# Side-chain replacements in a nanobody against SUN_1622

The target is the probable transcriptional regulatory protein SUN_1622.

Target sequence: MGRAFEYRKAAKMKRWGTMSRVFPKLGKIITMAAKEGGLDPDMNPKLRTAILNAKAQNMPKDNIDAAIKRAAAKDAADIKEITYDVKAHYGVQMIVECATDNHTRTVANVKAILNRNGGEMLTSGSLNFMFTKKAVFVFDKTDDMDLEELELDLIDYGLEEIEEDVEPQENGNDKAIVRIYGEFTSFGELSKALEDKGIEVKKATIEYIANTPVELDEKQLEEIEALIDKLEDDEDVQNVFTNIN

Starting nanobody and initial template, numbered sequentially like the target: DVQLVESGGGLVNPGGSLRLSCAASGRTFSNYYYGWFRQAPGKEREFVVAIKVNGSTIDAVSLEGRFTISRDNAKNTVYLQINSLRPEDTAVYYCASIPALPFVTLEEEEEYAYWGQGTLVTVSS

All structures and binding outcomes here come from computed predictions of the interface, not from measurement.

## CDR1 and CDR3 along the target's helices

Mutant 1 combines Asn31→Val in CDR1 with Ala113→Asn in CDR3, whose original residues rest against target Pro45 and Thr185, respectively. Predicted affinity falls. Both new side chains keep the same partners, so the contacts do not explain the decline.

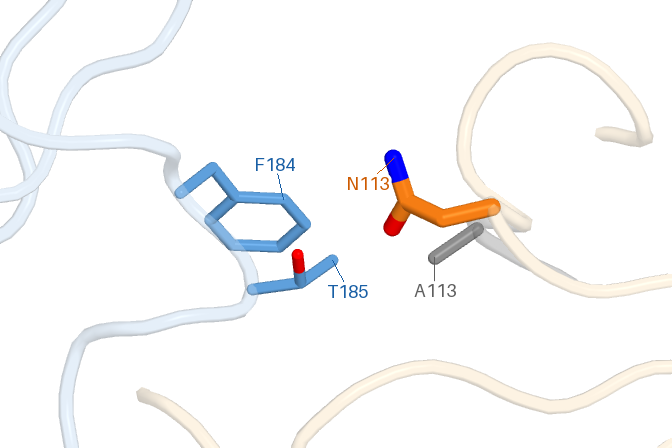
Ala113→Asn near target Phe184 and Thr185, with the old binder overlaid on the new pose; close-ups show old side chains gray, new ones orange and target residues blue. Throughout, dashed lines are the polar contacts of just the one model drawn; the text follows the consensus of the predictions, so the two can differ.

Mutant 2 carries Tyr33→Glu and Ala113→Val. The CDR1 tyrosine lies against target Glu36 and hydrogen-bonds to it and Lys46, while the alanine meets Thr185. The calculation strongly disfavors the pair and yields no reliable complex. A carboxylate beside Glu36 is a plausible cause, although the valine may contribute.

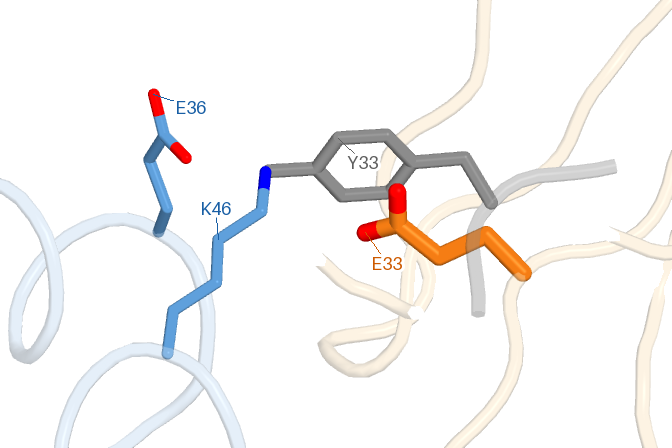
Tyr33→Glu with target Glu36 and Lys46.

In mutant 3, Asn31→Asp alters the residue on target Pro45, and Ala100→Ile enlarges a CDR3 residue that grazes target Lys46. Predicted affinity is essentially unchanged, and the template is kept. Ile100 sits against Pro45 and Lys46 while Asp31 nearly loses Pro45, so a gain and a loss may cancel.

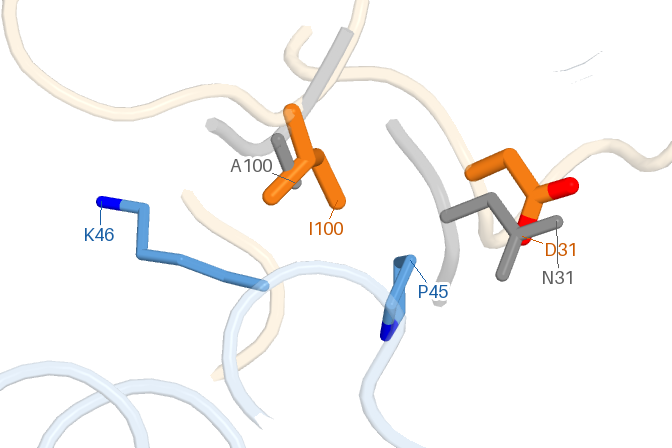
Ala100→Ile and Asn31→Asp with target Pro45 and Lys46.

Mutant 4 replaces CDR3 prolines that contact target Phe184 and Lys46, through Pro99→Asn and Pro102→Val, respectively. It is a poorer predicted binder. Asn99 only brushes Gly188, Val102 lies on Phe187 and Ile206, and binder Leu101 trades Ile206 for Pro45. Binder Phe103 loses its backbone hydrogen bonds to Glu81 and Lys133, suggesting a less favorable loop arrangement.

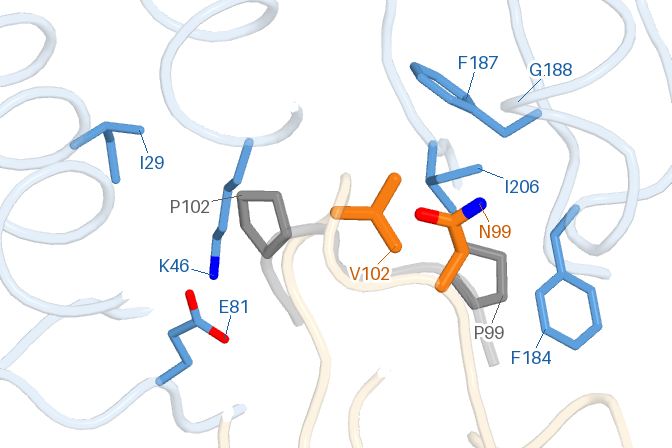
Pro102→Val and Pro99→Asn with target residues including Lys46, Phe184, Phe187 and Ile206.

Mutant 5 has Tyr33→Asp alone, at the residue bonded to target Glu36 and Lys46. Predicted affinity decreases sharply, and the binder cannot be placed with confidence. Aspartate probably lacks the reach and ring surface to serve both partners, and it brings negative charge toward Glu36.

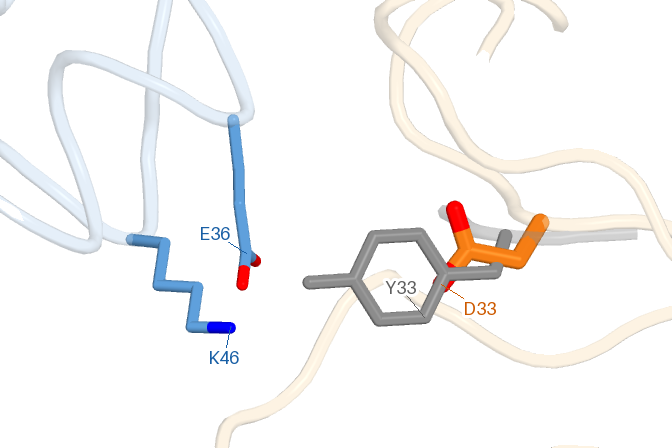
Tyr33→Asp with target Glu36 and Lys46.

Mutant 6 introduces Asn31→Phe, Pro99→Tyr and Leu101→Tyr. The outgoing residues touch, in turn, target Pro45, Phe184, and the pair Phe187 and Ile206. Predicted affinity rises, and this mutant becomes the template. Phe31 covers Met43 and Pro45, Tyr99 spans Pro45, Phe187 and Gly188, and Tyr101 retains Ile206. Binder Arg27 gains a salt bridge to Glu189, while target Lys133 loses its hydrogen bond to Phe103 and its packing with Glu111. Broader coverage of nonpolar surface likely outweighs these losses, though no single replacement can be credited.

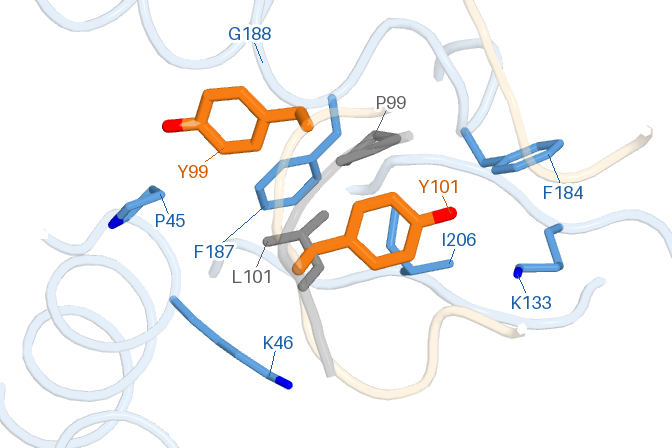
Leu101→Tyr and Pro99→Tyr with target residues including Pro45, Phe187, Gly188 and Ile206.

## The target's strands and the Met43–Pro45 patch

Mutant 7, Phe103→Thr, changes a CDR3 residue that nestles among target Glu81, Glu97, Cys98 and Gln238 and bonds to Glu81 through its backbone. It is a much poorer predicted binder. Thr103 makes only glancing contact with Glu81 and Lys133. Binder Tyr101 and Glu111 gain packing on Thr205 and Phe184, which apparently cannot make up for the missing ring.

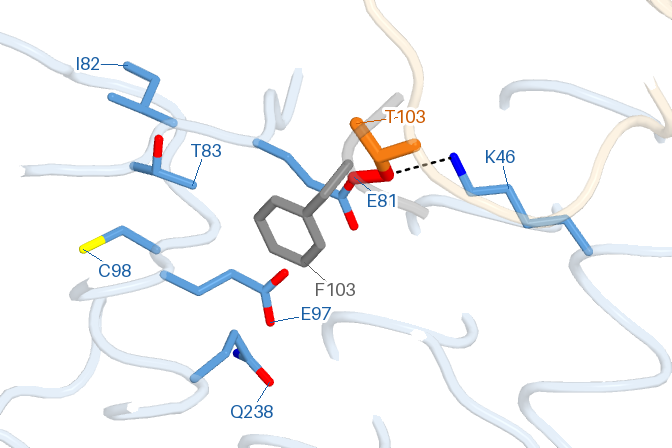
Phe103→Thr with target residues including Glu81, Glu97, Cys98 and Gln238.

Mutant 8 joins Tyr32→Lys, Tyr101→Trp and Tyr112→Ile. Tyr101 rests on target Ile206, whereas Tyr32 and Tyr112 only skim Glu189 and Thr185. Predicted affinity falls steeply, with no dependable pose. Tryptophan could be too bulky here, or the other tyrosines could support the binder's loops.

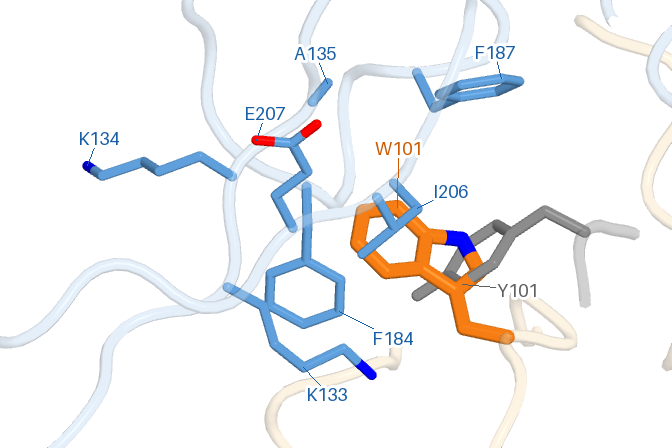
Tyr101→Trp overlaid on the template's pose, with target residues including Lys133, Phe187 and Ile206.

Mutant 9 contains Phe31→Leu, Tyr33→Glu and Tyr112→Arg. Phe31 covers target Met43 and Pro45, Tyr33 bonds to Glu36 and Lys46, and Tyr112 lightly contacts Thr185. This set is heavily disfavored by the calculation, which leaves the binding mode uncertain. The result fits the earlier acidic replacements at position 33, but the other changes may add to it.

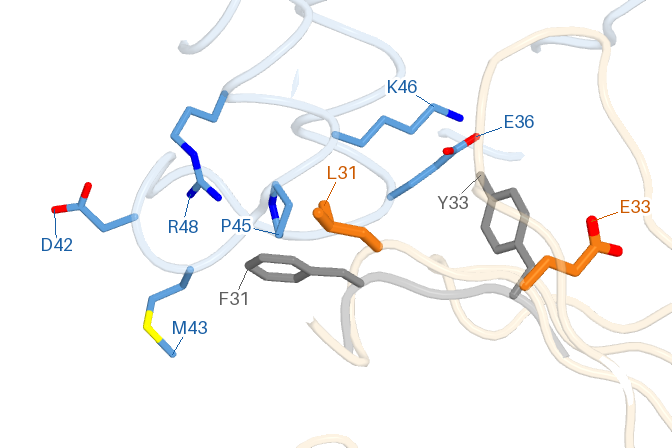
Phe31→Leu and Tyr33→Glu with target residues including Glu36, Met43, Pro45 and Lys46.

Mutant 10 isolates Phe31→Leu, over target Met43 and Pro45. Predicted affinity decreases. Leucine holds Pro45 but loses Met43, suggesting that the flat ring is needed to cover both.

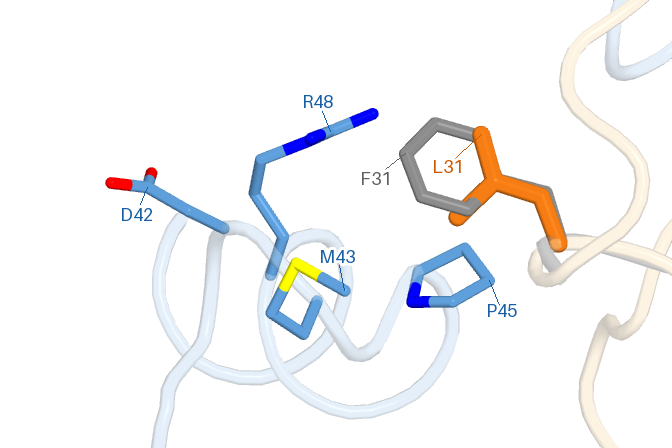
Phe31→Leu with target Asp42, Met43, Pro45 and Arg48.

Mutant 11 alters CDR3 with Ile98→Asn, Phe103→Ile and Glu110→Gly. Ile98 contacts target Thr185, Phe103 occupies the strand site around Glu81 and Cys98, and Glu110 grazes Phe184. Predicted affinity drops markedly, and no trustworthy complex emerges. Loss of the Phe103 ring is a likely contributor, given mutant 7.

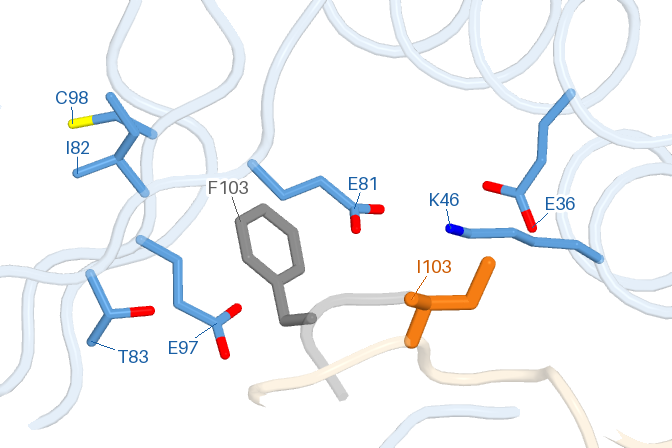
Phe103→Ile overlaid on the template's pose, with target residues including Glu81, Glu97 and Cys98.

Mutant 12 pairs Tyr101→Ser, at the contact with target Ile206, with Tyr112→Arg, at the fringe near Thr185. The result is a far poorer predicted binder whose placement is unresolved. Serine is probably too small to cover Ile206, although Arg112, also present in mutant 9, could be responsible.

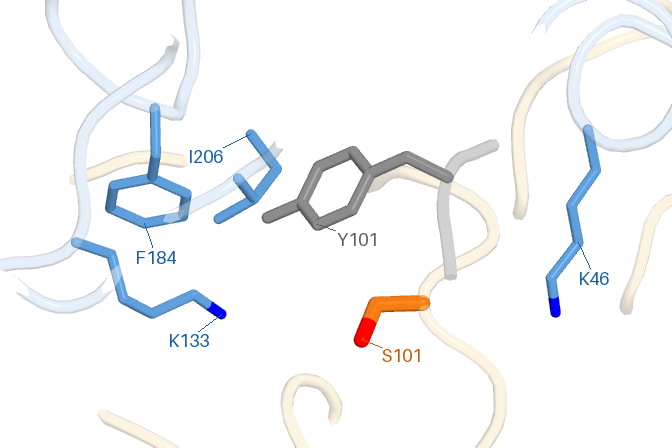
Tyr101→Ser overlaid on the template's pose, with target Lys46, Lys133, Phe184 and Ile206.

In mutant 13, Phe31→Met changes the residue over target Met43 and Pro45, and Ala113→Leu the one against Thr185. The calculation disfavors it. Leu113 finds no new partner, and the salt bridge from binder Arg27 to Glu189 disappears. Like leucine before it, Met31 keeps only Pro45, which may account for part of the decrease.

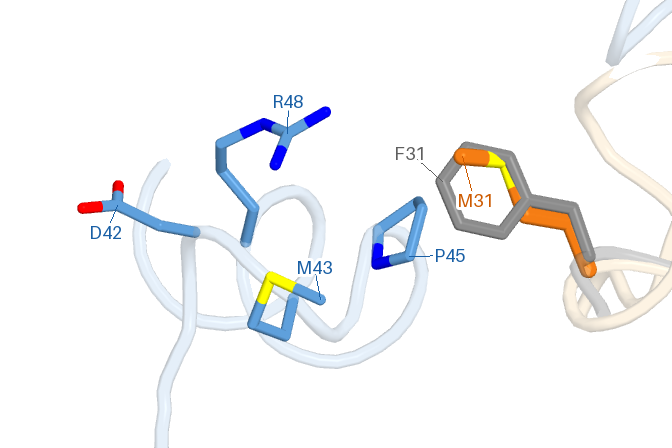
Phe31→Met with target Asp42, Met43, Pro45 and Arg48.

## CDR2 and CDR3 around target Glu36 and Lys46

Mutant 14 is Pro102→Phe, at a CDR3 position touching target Lys46. Predicted affinity increases, and the replacement enters the template. The ring settles among Ile29, Ala33, Lys46 and Ala50, apparently filling a largely nonpolar space between helices that neither proline nor the valine of mutant 4 fills. Binder Ala100 now packs against Lys46, and Tyr101 adds a backbone hydrogen bond to Lys46 and contact with Thr205.

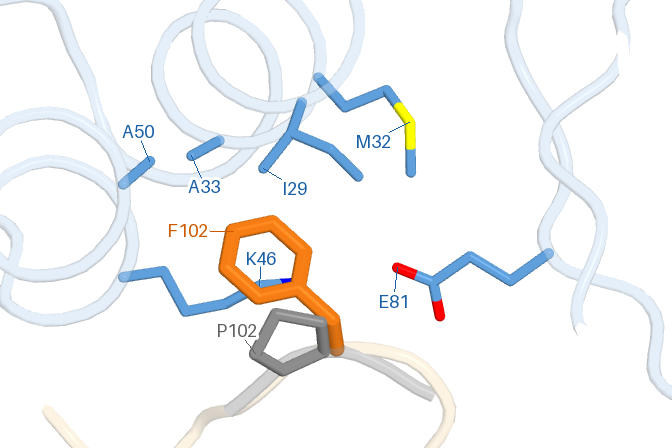
Pro102→Phe with target residues including Ile29, Ala33, Lys46 and Ala50.

Mutant 15 combines Val53→Tyr, Tyr99→Met and Ala113→Tyr. Val53 in CDR2 brushes target Glu36 and Gly37, Tyr99 spans Pro45, Phe187 and Gly188, and Ala113 meets Thr185. Predicted affinity falls substantially. Tyr53 lies against Glu36 and Gly37 and hydrogen-bonds to Asn44, while Tyr113 extends to Ser186 and Glu189. However, Met99 misses Phe187 and binder Ala100 loses Lys46, so central packing may matter more than these peripheral additions.

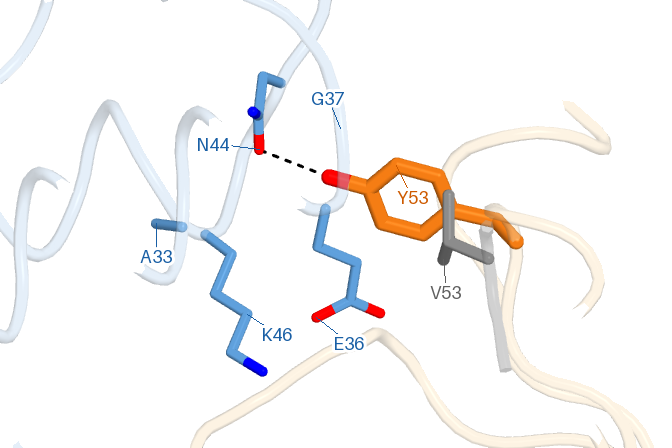
Val53→Tyr with target residues including Glu36, Gly37 and Asn44.

Mutant 16 carries Asn54→Leu, at a CDR2 contact with target Glu36, and Tyr99→Asn, at the ring spanning Pro45, Phe187 and Gly188. It is strongly disfavored by the calculation. The binder shifts, with Leu54 on Glu36 and Gly37 and Asn99 bonded to the backbone of Thr185. Other new contacts form, but binder Ala100 and Tyr101 lose their hold on Lys46. The Tyr99 ring may therefore help seat the loop.

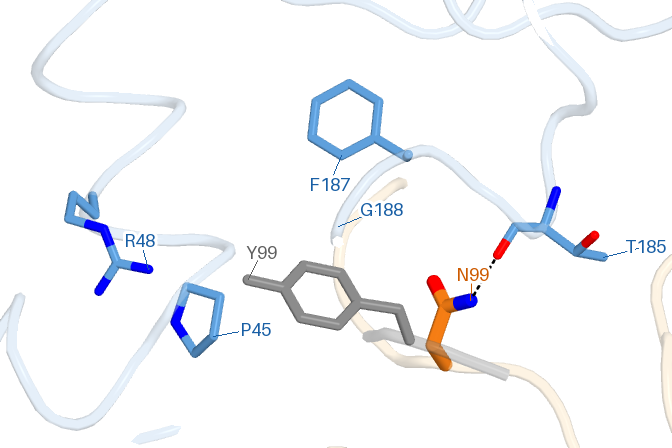
Tyr99→Asn with target residues including Pro45, Thr185, Phe187 and Gly188.

Mutant 17 introduces Lys52→Arg in CDR2, where lysine only skims target Glu36, and Ala100→Val, where alanine lies against Lys46. It is a better predicted binder, and both replacements are retained. Arg52 remains marginal, whereas Val100 covers Pro45 as well as Lys46, as isoleucine did in mutant 3. Binder Phe102 adds Met32, and Arg27 packs against Lys192. Closer nonpolar packing is a plausible explanation, but the two replacements are not separated.

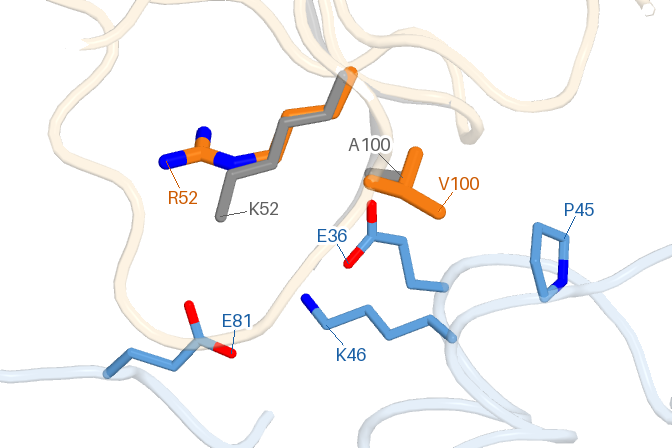
Ala100→Val and Lys52→Arg with target Glu36, Pro45, Lys46 and Glu81.

## The interface as a whole

Mutant 17 is the best design overall, with a confidently modelled interface and far higher predicted affinity than the start. It carries Asn31→Phe, Lys52→Arg, Pro99→Tyr, Ala100→Val, Leu101→Tyr and Pro102→Phe.

Final sequence: DVQLVESGGGLVNPGGSLRLSCAASGRTFSFYYYGWFRQAPGKEREFVVAIRVNGSTIDAVSLEGRFTISRDNAKNTVYLQINSLRPEDTAVYYCASIYVYFFVTLEEEEEYAYWGQGTLVTVSS

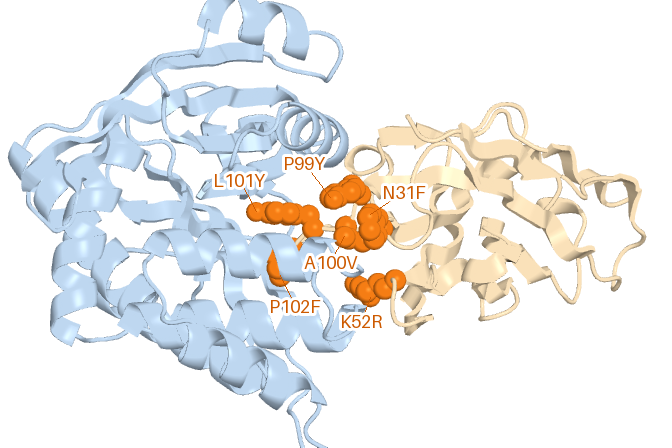
The final complex, with the target pale blue, the binder pale orange and side chains that differ from the start as orange spheres.

The predictions favor an aromatic-rich CDR3 linking the target's helices and strands. Single replacements support Phe102 in the space by target Ile29, Ala33 and Ala50, and Phe103 against Glu81, Glu97, Cys98 and Gln238. In CDR1, they support Phe31 over target Met43 and Pro45, and Tyr33 bonded to Glu36 and Lys46. Combined replacements suggest Tyr99 across target Pro45 and Phe187, a compact nonpolar residue at binder position 100, and Tyr101 on Ile206. Salt bridges from binder Arg27 and Glu111 to target Glu189 and Lys133 accompany this core but are not tested directly.

The calculation disfavors acidic residues at binder position 33, leucine in place of Phe31 and loss of the Phe103 ring. Mutants that replace Tyr99, Tyr101 or Tyr112, or enlarge Ala113, are also poorer predicted binders, although each carries other changes. Overall, the predictions favor preserving the central rings over adding contacts at the edge.